# Designing a nanobody against Plav_2177

The site considered here, on the nucleotide-binding protein Plav_2177 from Parvibaculum lavamentivorans, posed a problem of mixed chemistry. Its helices, strands and loops presented hydrophobic side chains among amides, charges and backbone groups, so a binder had to cover nonpolar surface without leaving buried polar groups unpaired. All structures and binding outcomes described here were predicted by computation, and none came from an assay.

Target sequence: MPSFDIVSKTDFAEIDNALQNVTREISQRYDFKGAHCTVERKDQELTINADDDLKLKQMHELLQGHLARRNVEAGVLDYKEPEKAAGQSVRQKVAIRDGLDKELAKRIVKDIKGSGLKVQVAIQGDELRVSGKKRDDLQAVIQFVKGLKIEQPLQYENFRD

Starting nanobody (VHH): QVQLVESGGGLVQAGDSLRLACAASGITSSIYSMGWFRQAPGKEREYIARINTGGGSTYYADSVKGRYTISRDNAKNTAYLQMNSLKPEDTANYYCAARTYSGASDADWAYQYWGQGTQVTVSS

This is the structural model for those sequences.
């Protein structure tokens, strides 16, 4: 029975490479001289420290630019509300989306089932398996899911007969 | 929405080189990767090479690795397949294909757009 997987795989090595480039650019730019701006990753979370809101915005621009150059989609990052830290400084947590969490997986399954497409969908860990009798129905699922405009990047893999 | 046109096929002798081109037109910004397949008479379609539009990452099947090189001219939206040290077993109809969503796949039905093919014949 034809099948494929819907996955959301994040390349943490490319994220780390982008962070190194951000850090290097900060160390070289005159407008960051004397600033205490950092970005670090621990597991699936980034922490951004910036001297003020203006520097935080500049950190976002740097981060987004370096990630784009490494073909990491912006939807990988979920920026949380910035928090005030020591003095006028700000700290921001940024979640890294990797895999489909339960809520997103259930939402996609519900939407596919409501589409009327003749396919079966199963949650398998942090991935979805889509199967059906006809390859055209499976292709229609891919177009349908793309139309949902899910912010988190999705990949379609493991096409089996 | 996307049209693919292959060119550059022909008749050559074993050991010769040949360069295929696949020109994409239409909504080419939607293309995530371009690939080459081939099909000899009476055989199944074989996935042979791929290039991603972002970052330029490539793949080659073992049957052509070291002899074939895939490349892309982003300004022309054209993929090229340089085929060196051709063998009679490379004789096939060569198809360009394009995929409009992200992911790794060697299955032909994972590709949405196909060219009409260009024949390569390698005589000994």
């Amino acid at each position: 029975m034809p099948s494929f997987d819907i996955v959301s795989k994040t390349d943490f090595a490319e994220i780390d490479n982008a962070l190194q480039n951000v850090t290097r650019e900060i160390s070289q730019r005159y407008d960051f001289k004397g600033a205490h701006c950092t970005v670090e990753r621990k597991d699936q979370e980034l922490t951004i420290n910036a001297d003020d809101d203006l520097k935080l915005k500049q950190m976002h621009e740097l981060l987004q630019g370096h990630l784009a150059r490494r073909n990491v989609e912006a939807g990988v990052l979920d920026y949380k509300e910035p928090e005030k830290a020591a003095g006028q400084s700000v700290r921001q947590k940024v979640a890294i989306r990797d895999g489909l969490d339960k809520e997103l997986a259930k939402r996609i399954v519900k939407d596919i089932k409501g589409s009327g497409l003749k396919v079966q969908v199963a949650i398998q860990g942090d991935e979805l398996r889509v199967s059906g009798k006809k390859r055209d129905d499976l292709q229609a699922v891919i177009q349908f899911v793309k139309g949902l405009k899910i912010e988190q990047p999705l990949q379609y893999e493991n096409f089996r007969d | 929405q996307v049209q693919l046109v292959e060119s550059g096929g022909g008749l050559v002798q074993a050991g010769d080189s040949l360069r295929l081109a696949c020109a994409a037109s239409g909504i080419t910004s939607s293309i995530y990767s371009m690939g080459w397949f081939r099909q000899a008479p009476g055989k199944e379609r074989e996935y042979i090479a791929r290039i991603n539009t972002g970052g330029g990452s490539t793949y080659y099947a073992d049957s052509v690795k070291g002899r074939y090189t895939i490349s892309r001219d982003n300004a022309k939206n054209t993929a090229y397949l340089q085929m060196n040290s051709l063998k009679p077993e490379d004789t096939a109809n060569y198809y360009c294909a394009a995929r409009t969503y992200s992911g790794a796949s060697d299955a032909d039905w994972a590709y949405q757009y196909w060219g009409q093919g260009t024949q390569v014949t390698v005589s000994s």

Numbering ran sequentially along each chain, without an antibody scheme. Each variant carried mutations in the nanobody and was compared with the template, the best design at that point.

## 1. G103I

For binding to the target, G103I was predicted to be strongly detrimental. In the binder's CDR3, G103 had grazed target Q155, Y156 and E157, whereas the variant could not be placed reliably. A branched side chain probably lacked room so close to the target strand, and glycine was retained.

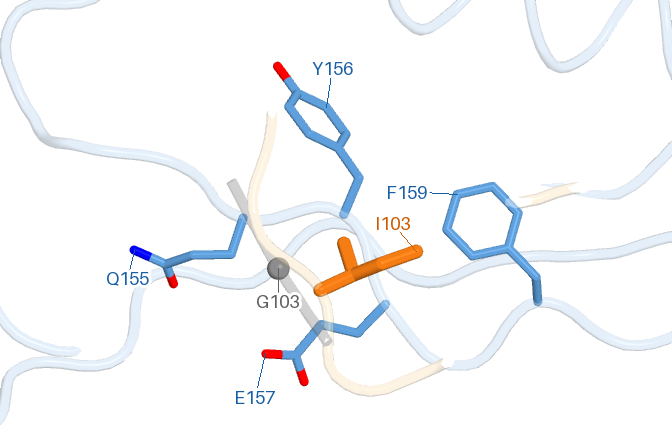
G103I laid onto the template's pose near target Q155, Y156, E157 and F159, with the old residue gray, the new one orange and target residues blue. Here and below, any dashes link polar atoms that lie close in one sampled model; the description keeps to bonds found in a majority of the models.

## 2. S102D

S102D was a predicted gain for binding. In CDR3, aspartate preserved serine's backbone-to-backbone hydrogen bond with target Y156 and added packing against target Q155. That contact may have outweighed the loss of a hydrogen bond from binder R99 to the target Y156 backbone. This variant became the template.

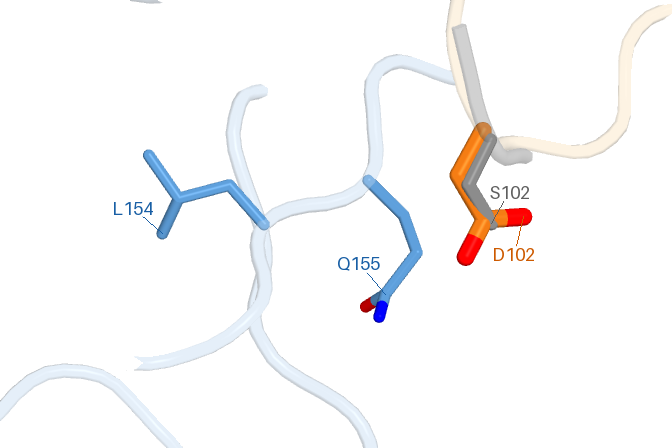
S102D beside target L154 and Q155.

## 3. G103L

With G103L, modelled affinity was severely compromised. Glycine's light contact with target Q155, Y156 and E157 gave way to an uncertain binding mode. Leucine branches farther from the backbone than isoleucine, so the trouble seemed to extend beyond branching to bulk itself or lost flexibility.

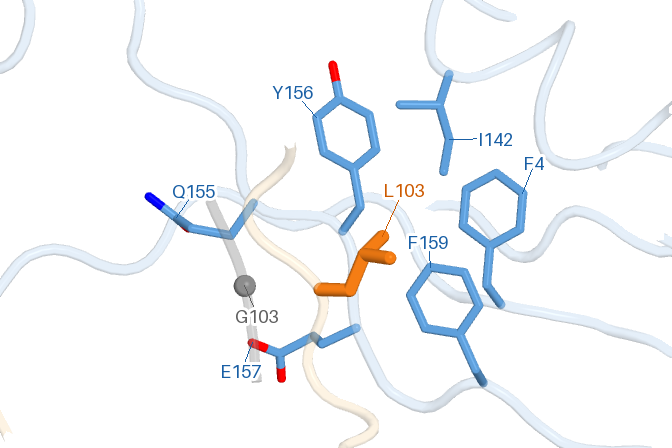
G103L laid onto the template's pose among target F4, I142, Y156 and F159.

## 4. Q112I

The Q112I variant was expected to bind much more weakly than the template. Q112 in CDR3 had formed a hydrogen bond with target Q139, in a helix, and no dependable complex emerged after the mutation. Isoleucine's side chain cannot make such a bond, which may have contributed.

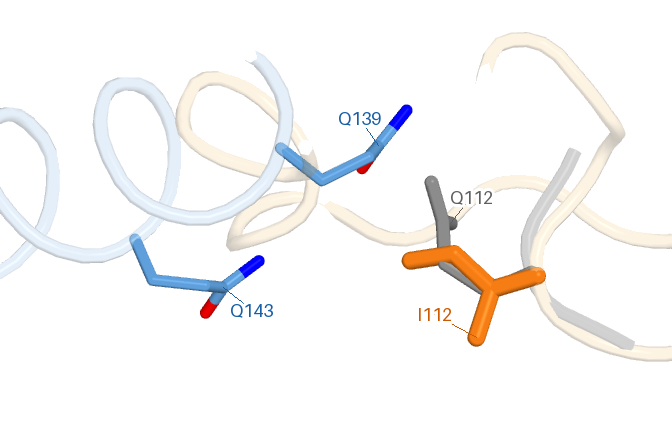
Q112I laid onto the template's pose near target Q139 and Q143.

## 5. G54W

The binder was modified through G54W, and its computed affinity fell. At this CDR2 position, glycine and tryptophan alike only brushed target N71. The large ring gained no substantial packing, but the contacts did not explain the decline.

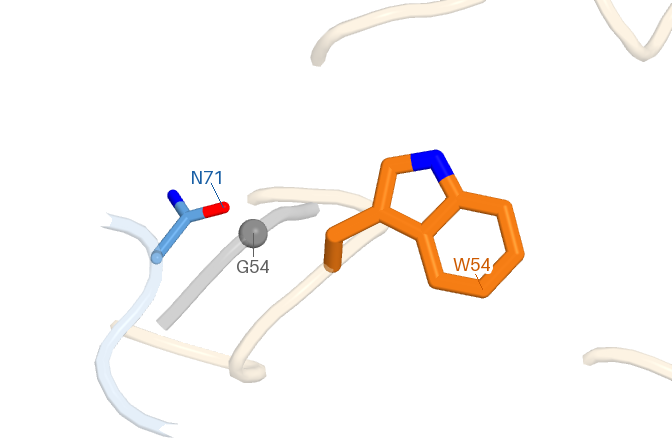
G54W beside target N71.

## 6. Y32G

For Y32G, the predicted binding verdict was highly unfavorable. Y32 in CDR1 had made no persistent contact with the target, yet the variant had no well-defined placement. The effect was perhaps indirect, with the tyrosine supporting the shape of the binding loops.

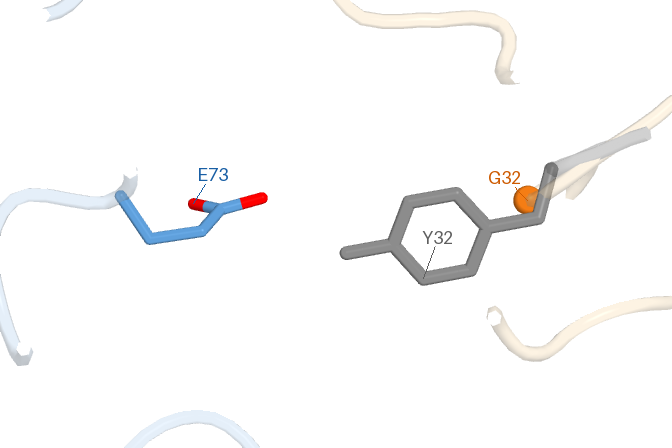
Y32G shown with target E73.

## 7. Y101H

For binding to the target, Y101H was predicted to be about neutral. In CDR3, histidine kept tyrosine's packing against target I142, Y156 and F159 but lost its hydrogen bond to target Q139. That bond therefore appeared dispensable. The template kept tyrosine.

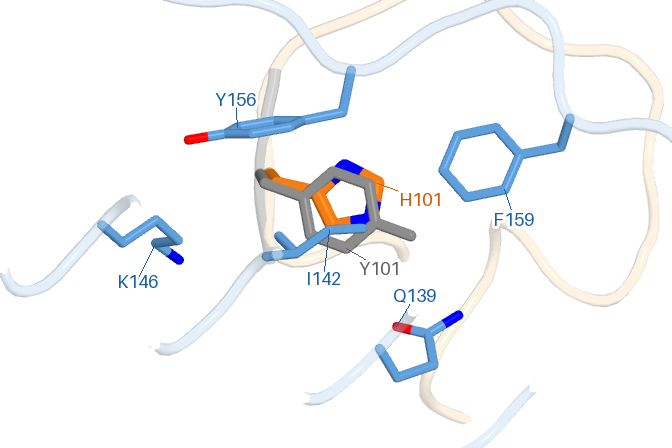
Y101H among target Q139, I142, K146, Y156 and F159.

## 8. D108S+A110E

D108S+A110E was a large predicted loss for binding. In CDR3, D108 had skimmed target R135 and A110 had rested against target F159, but the variant found no convincing position. Placing a carboxylate against the phenyl ring, or removing one near the arginine, could have been costly; the two effects were not separated.

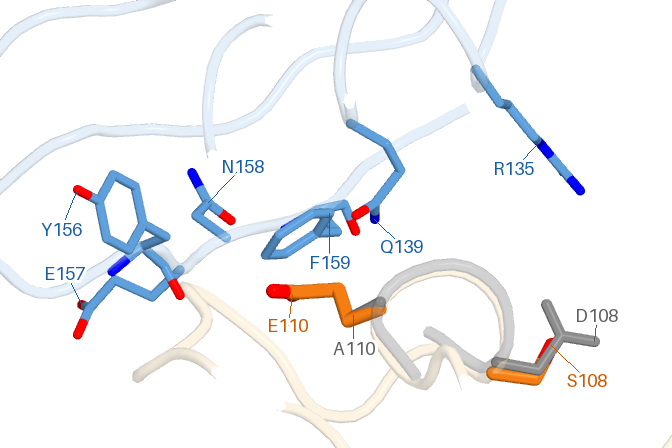
D108S+A110E laid onto the template's pose near target R135, Q139 and F159.

## 9. A110M

With A110M, modelled affinity was greatly compromised. The nanobody shifted, and methionine lay against target E25, Q28 and R29 instead of alanine's partner, F159. Binder Y101 lost its contacts with target Q139 and F159, and binder W109 left target P2. The original arrangement apparently had room for only a small residue here.

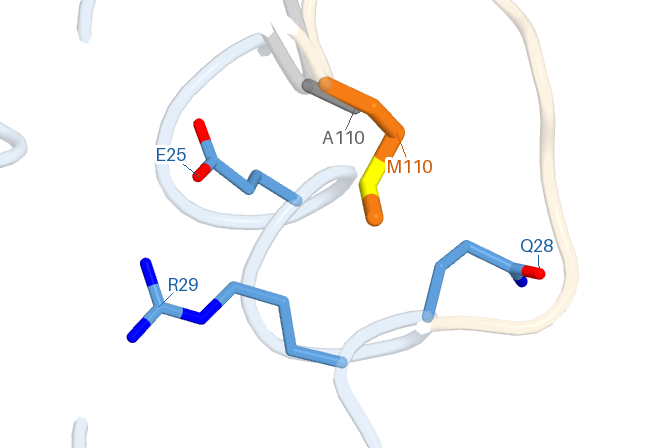
A110M near target E25, Q28 and R29, with the old binder laid onto the new pose.

## 10. S105Y

The S105Y variant was expected to show far weaker binding than the template. Serine in CDR3 had sat against target F159, whereas tyrosine found no lasting partner. Binder T100 gained a hydrogen bond to target K146 and binder A104 met target E157, but binder Q112 lost its bond to target Q139. The ring probably did not fit serine's space and disturbed the loop.

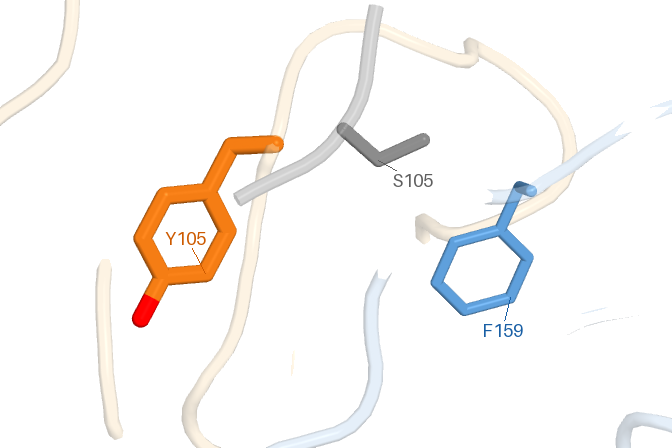
S105Y beside target F159.

## 11. G54R+G55K

The binder was modified through G54R+G55K, and its computed affinity rose. In CDR2, position 54 extended its glancing contact from target N71 to E73 as well, while position 55 exchanged a backbone hydrogen bond with target N71 for light contact with target D11. Binder R99 regained its bond to the target Y156 backbone.

Positive charges near two acidic residues suggested electrostatic attraction, although neither mutation could be credited alone. Both entered the template.

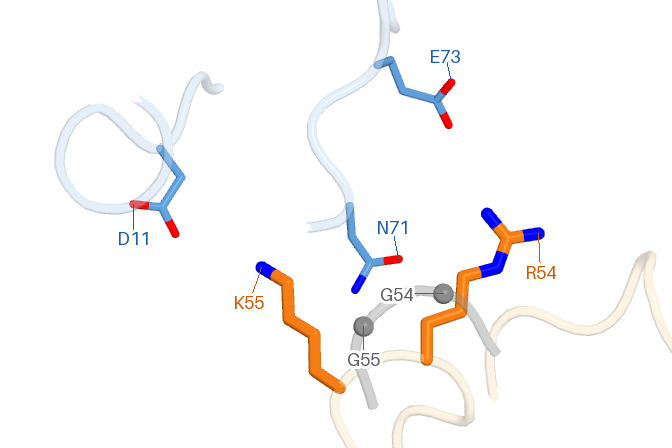
G54R+G55K near target D11, N71 and E73.

## 12. G103H

For G103H, the predicted verdict on binding was strongly unfavorable. Glycine had lain lightly along target Q155, Y156 and E157, and histidine left the complex unresolved. A polar ring thus fared like the aliphatic replacements, reinforcing the inference that glycine's size or backbone freedom mattered.

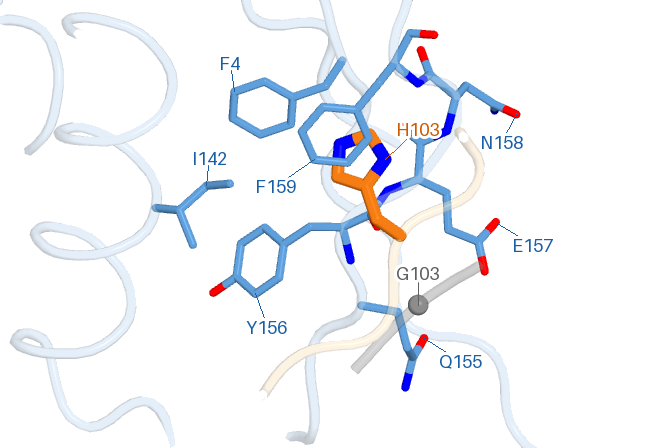
G103H laid onto the template's pose near target Q155, Y156, E157 and F159.

## 13. K55H+W109I

For binding to the target, K55H+W109I was predicted to be detrimental. In CDR3, isoleucine retained tryptophan's packing with target P2, R135 and F159 and its backbone hydrogen bond to target Q139. It lost target L138 and R160, along with a hydrogen bond to target D161. In CDR2, position 55 left target D11 and settled against target N71.

Elsewhere, binder Y101 gained packing with target Q139, and binder D108 came near the like-charged target D161. Reduced hydrophobic coverage and poorer electrostatics were both plausible causes, and neither mutation was kept.

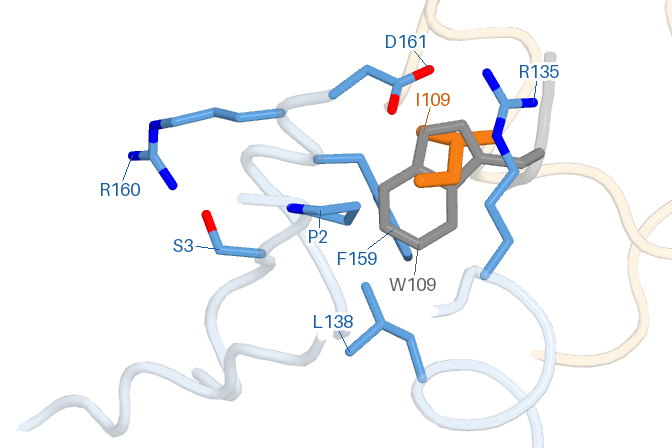
W109I among target P2, R135, L138, F159, R160 and D161.

## 14. R54Q+D102T

R54Q+D102T was a predicted loss for binding. Binder Q54 still grazed target N71 but no longer reached target E73. Binder T102 kept aspartate's contacts with target Q155 and Y156 and added a hydrogen bond to the target L154 backbone. The extra bond evidently did not compensate, perhaps because one or both of the removed charges had been useful.

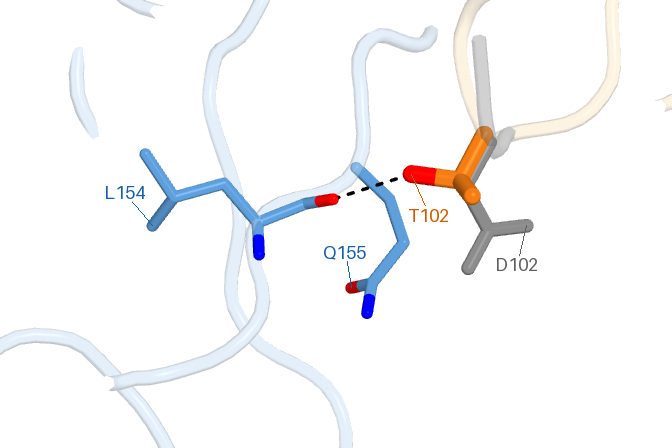
D102T beside target L154 and Q155.

## 15. Y101D

With Y101D, modelled affinity was improved. Aspartate gave up tyrosine's hydrogen bond to target Q139 and its packing with target I142, Y156 and F159, forming instead a salt bridge with K146 on the target helix. Binder R99 and A107 gained contact with target F159.

The charge pair, together with this new cover for the phenyl ring, seemed worth more than the packing that tyrosine or histidine had supplied. The mutation was carried forward.

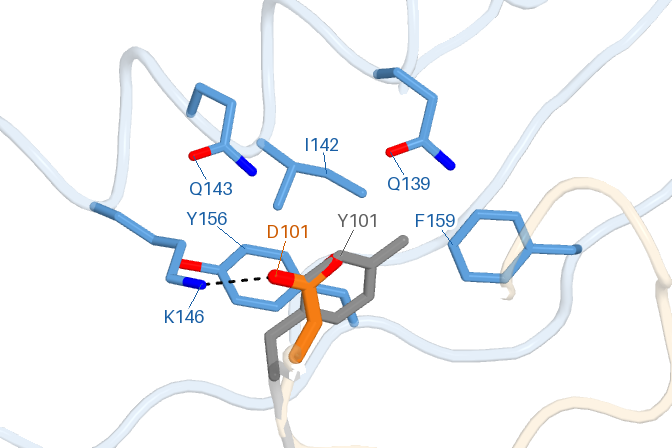
Y101D among target Q139, I142, K146, Y156 and F159.

## 16. K55S+S105R

The K55S+S105R variant was expected to bind far more weakly than the template. Binder K55 had brushed target D11 and binder S105 had lain against target F159, but the variant could not be positioned with confidence. Crowding by arginine would agree with the S105Y result, although removing the lysine may also have mattered.

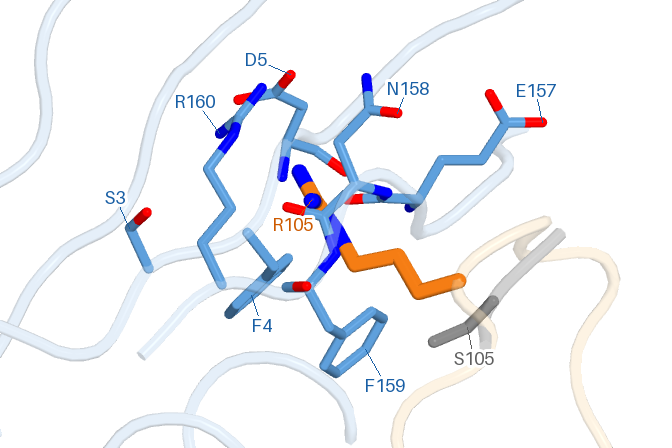
S105R laid onto the template's pose near target E157, N158, F159 and R160.

## What the target wants from a binder

The best design was variant 15, which carried G54R+G55K+Y101D+S102D. It was predicted to bind far better than the starting nanobody, through a confidently modelled interface.

Final sequence: QVQLVESGGGLVQAGDSLRLACAASGITSSIYSMGWFRQAPGKEREYIARINTRKGSTYYADSVKGRYTISRDNAKNTAYLQMNSLKPEDTANYYCAARTDDGASDADWAYQYWGQGTQVTVSS

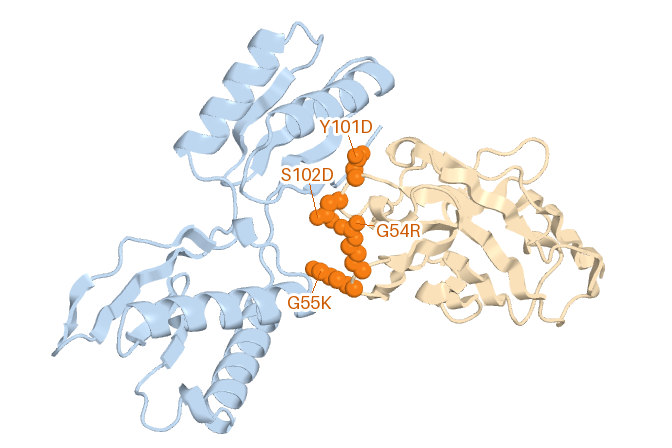
The final complex, with the target pale blue, the binder pale orange and side chains that differ from the start as orange spheres.

The predictions favored an interface carried by CDR3. Binder R99, S105, A107, W109 and A110 surrounded target F159, and the large tryptophan also reached target P2, R135 and L138. Hydrogen bonds tied binder R99 and D102 to the target Y156 backbone, and the backbones of binder T100 and W109 to target K146 and Q139, respectively.

Aspartate was favored at binder position 101, opposite target K146, and at 102, despite its final proximity to the like-charged target E73. In CDR2, basic residues at 54 and 55 were favored as a pair, with R54 ultimately making a backbone hydrogen bond to target N71.

The predictions argued against replacing binder G103, putting bulky residues at binder positions 105 or 110, or introducing Y32G, G54W or Q112I. Overall, they favored small side chains where CDR3 approached the target closely, a broad aromatic one at 109, and complementary charges around that core.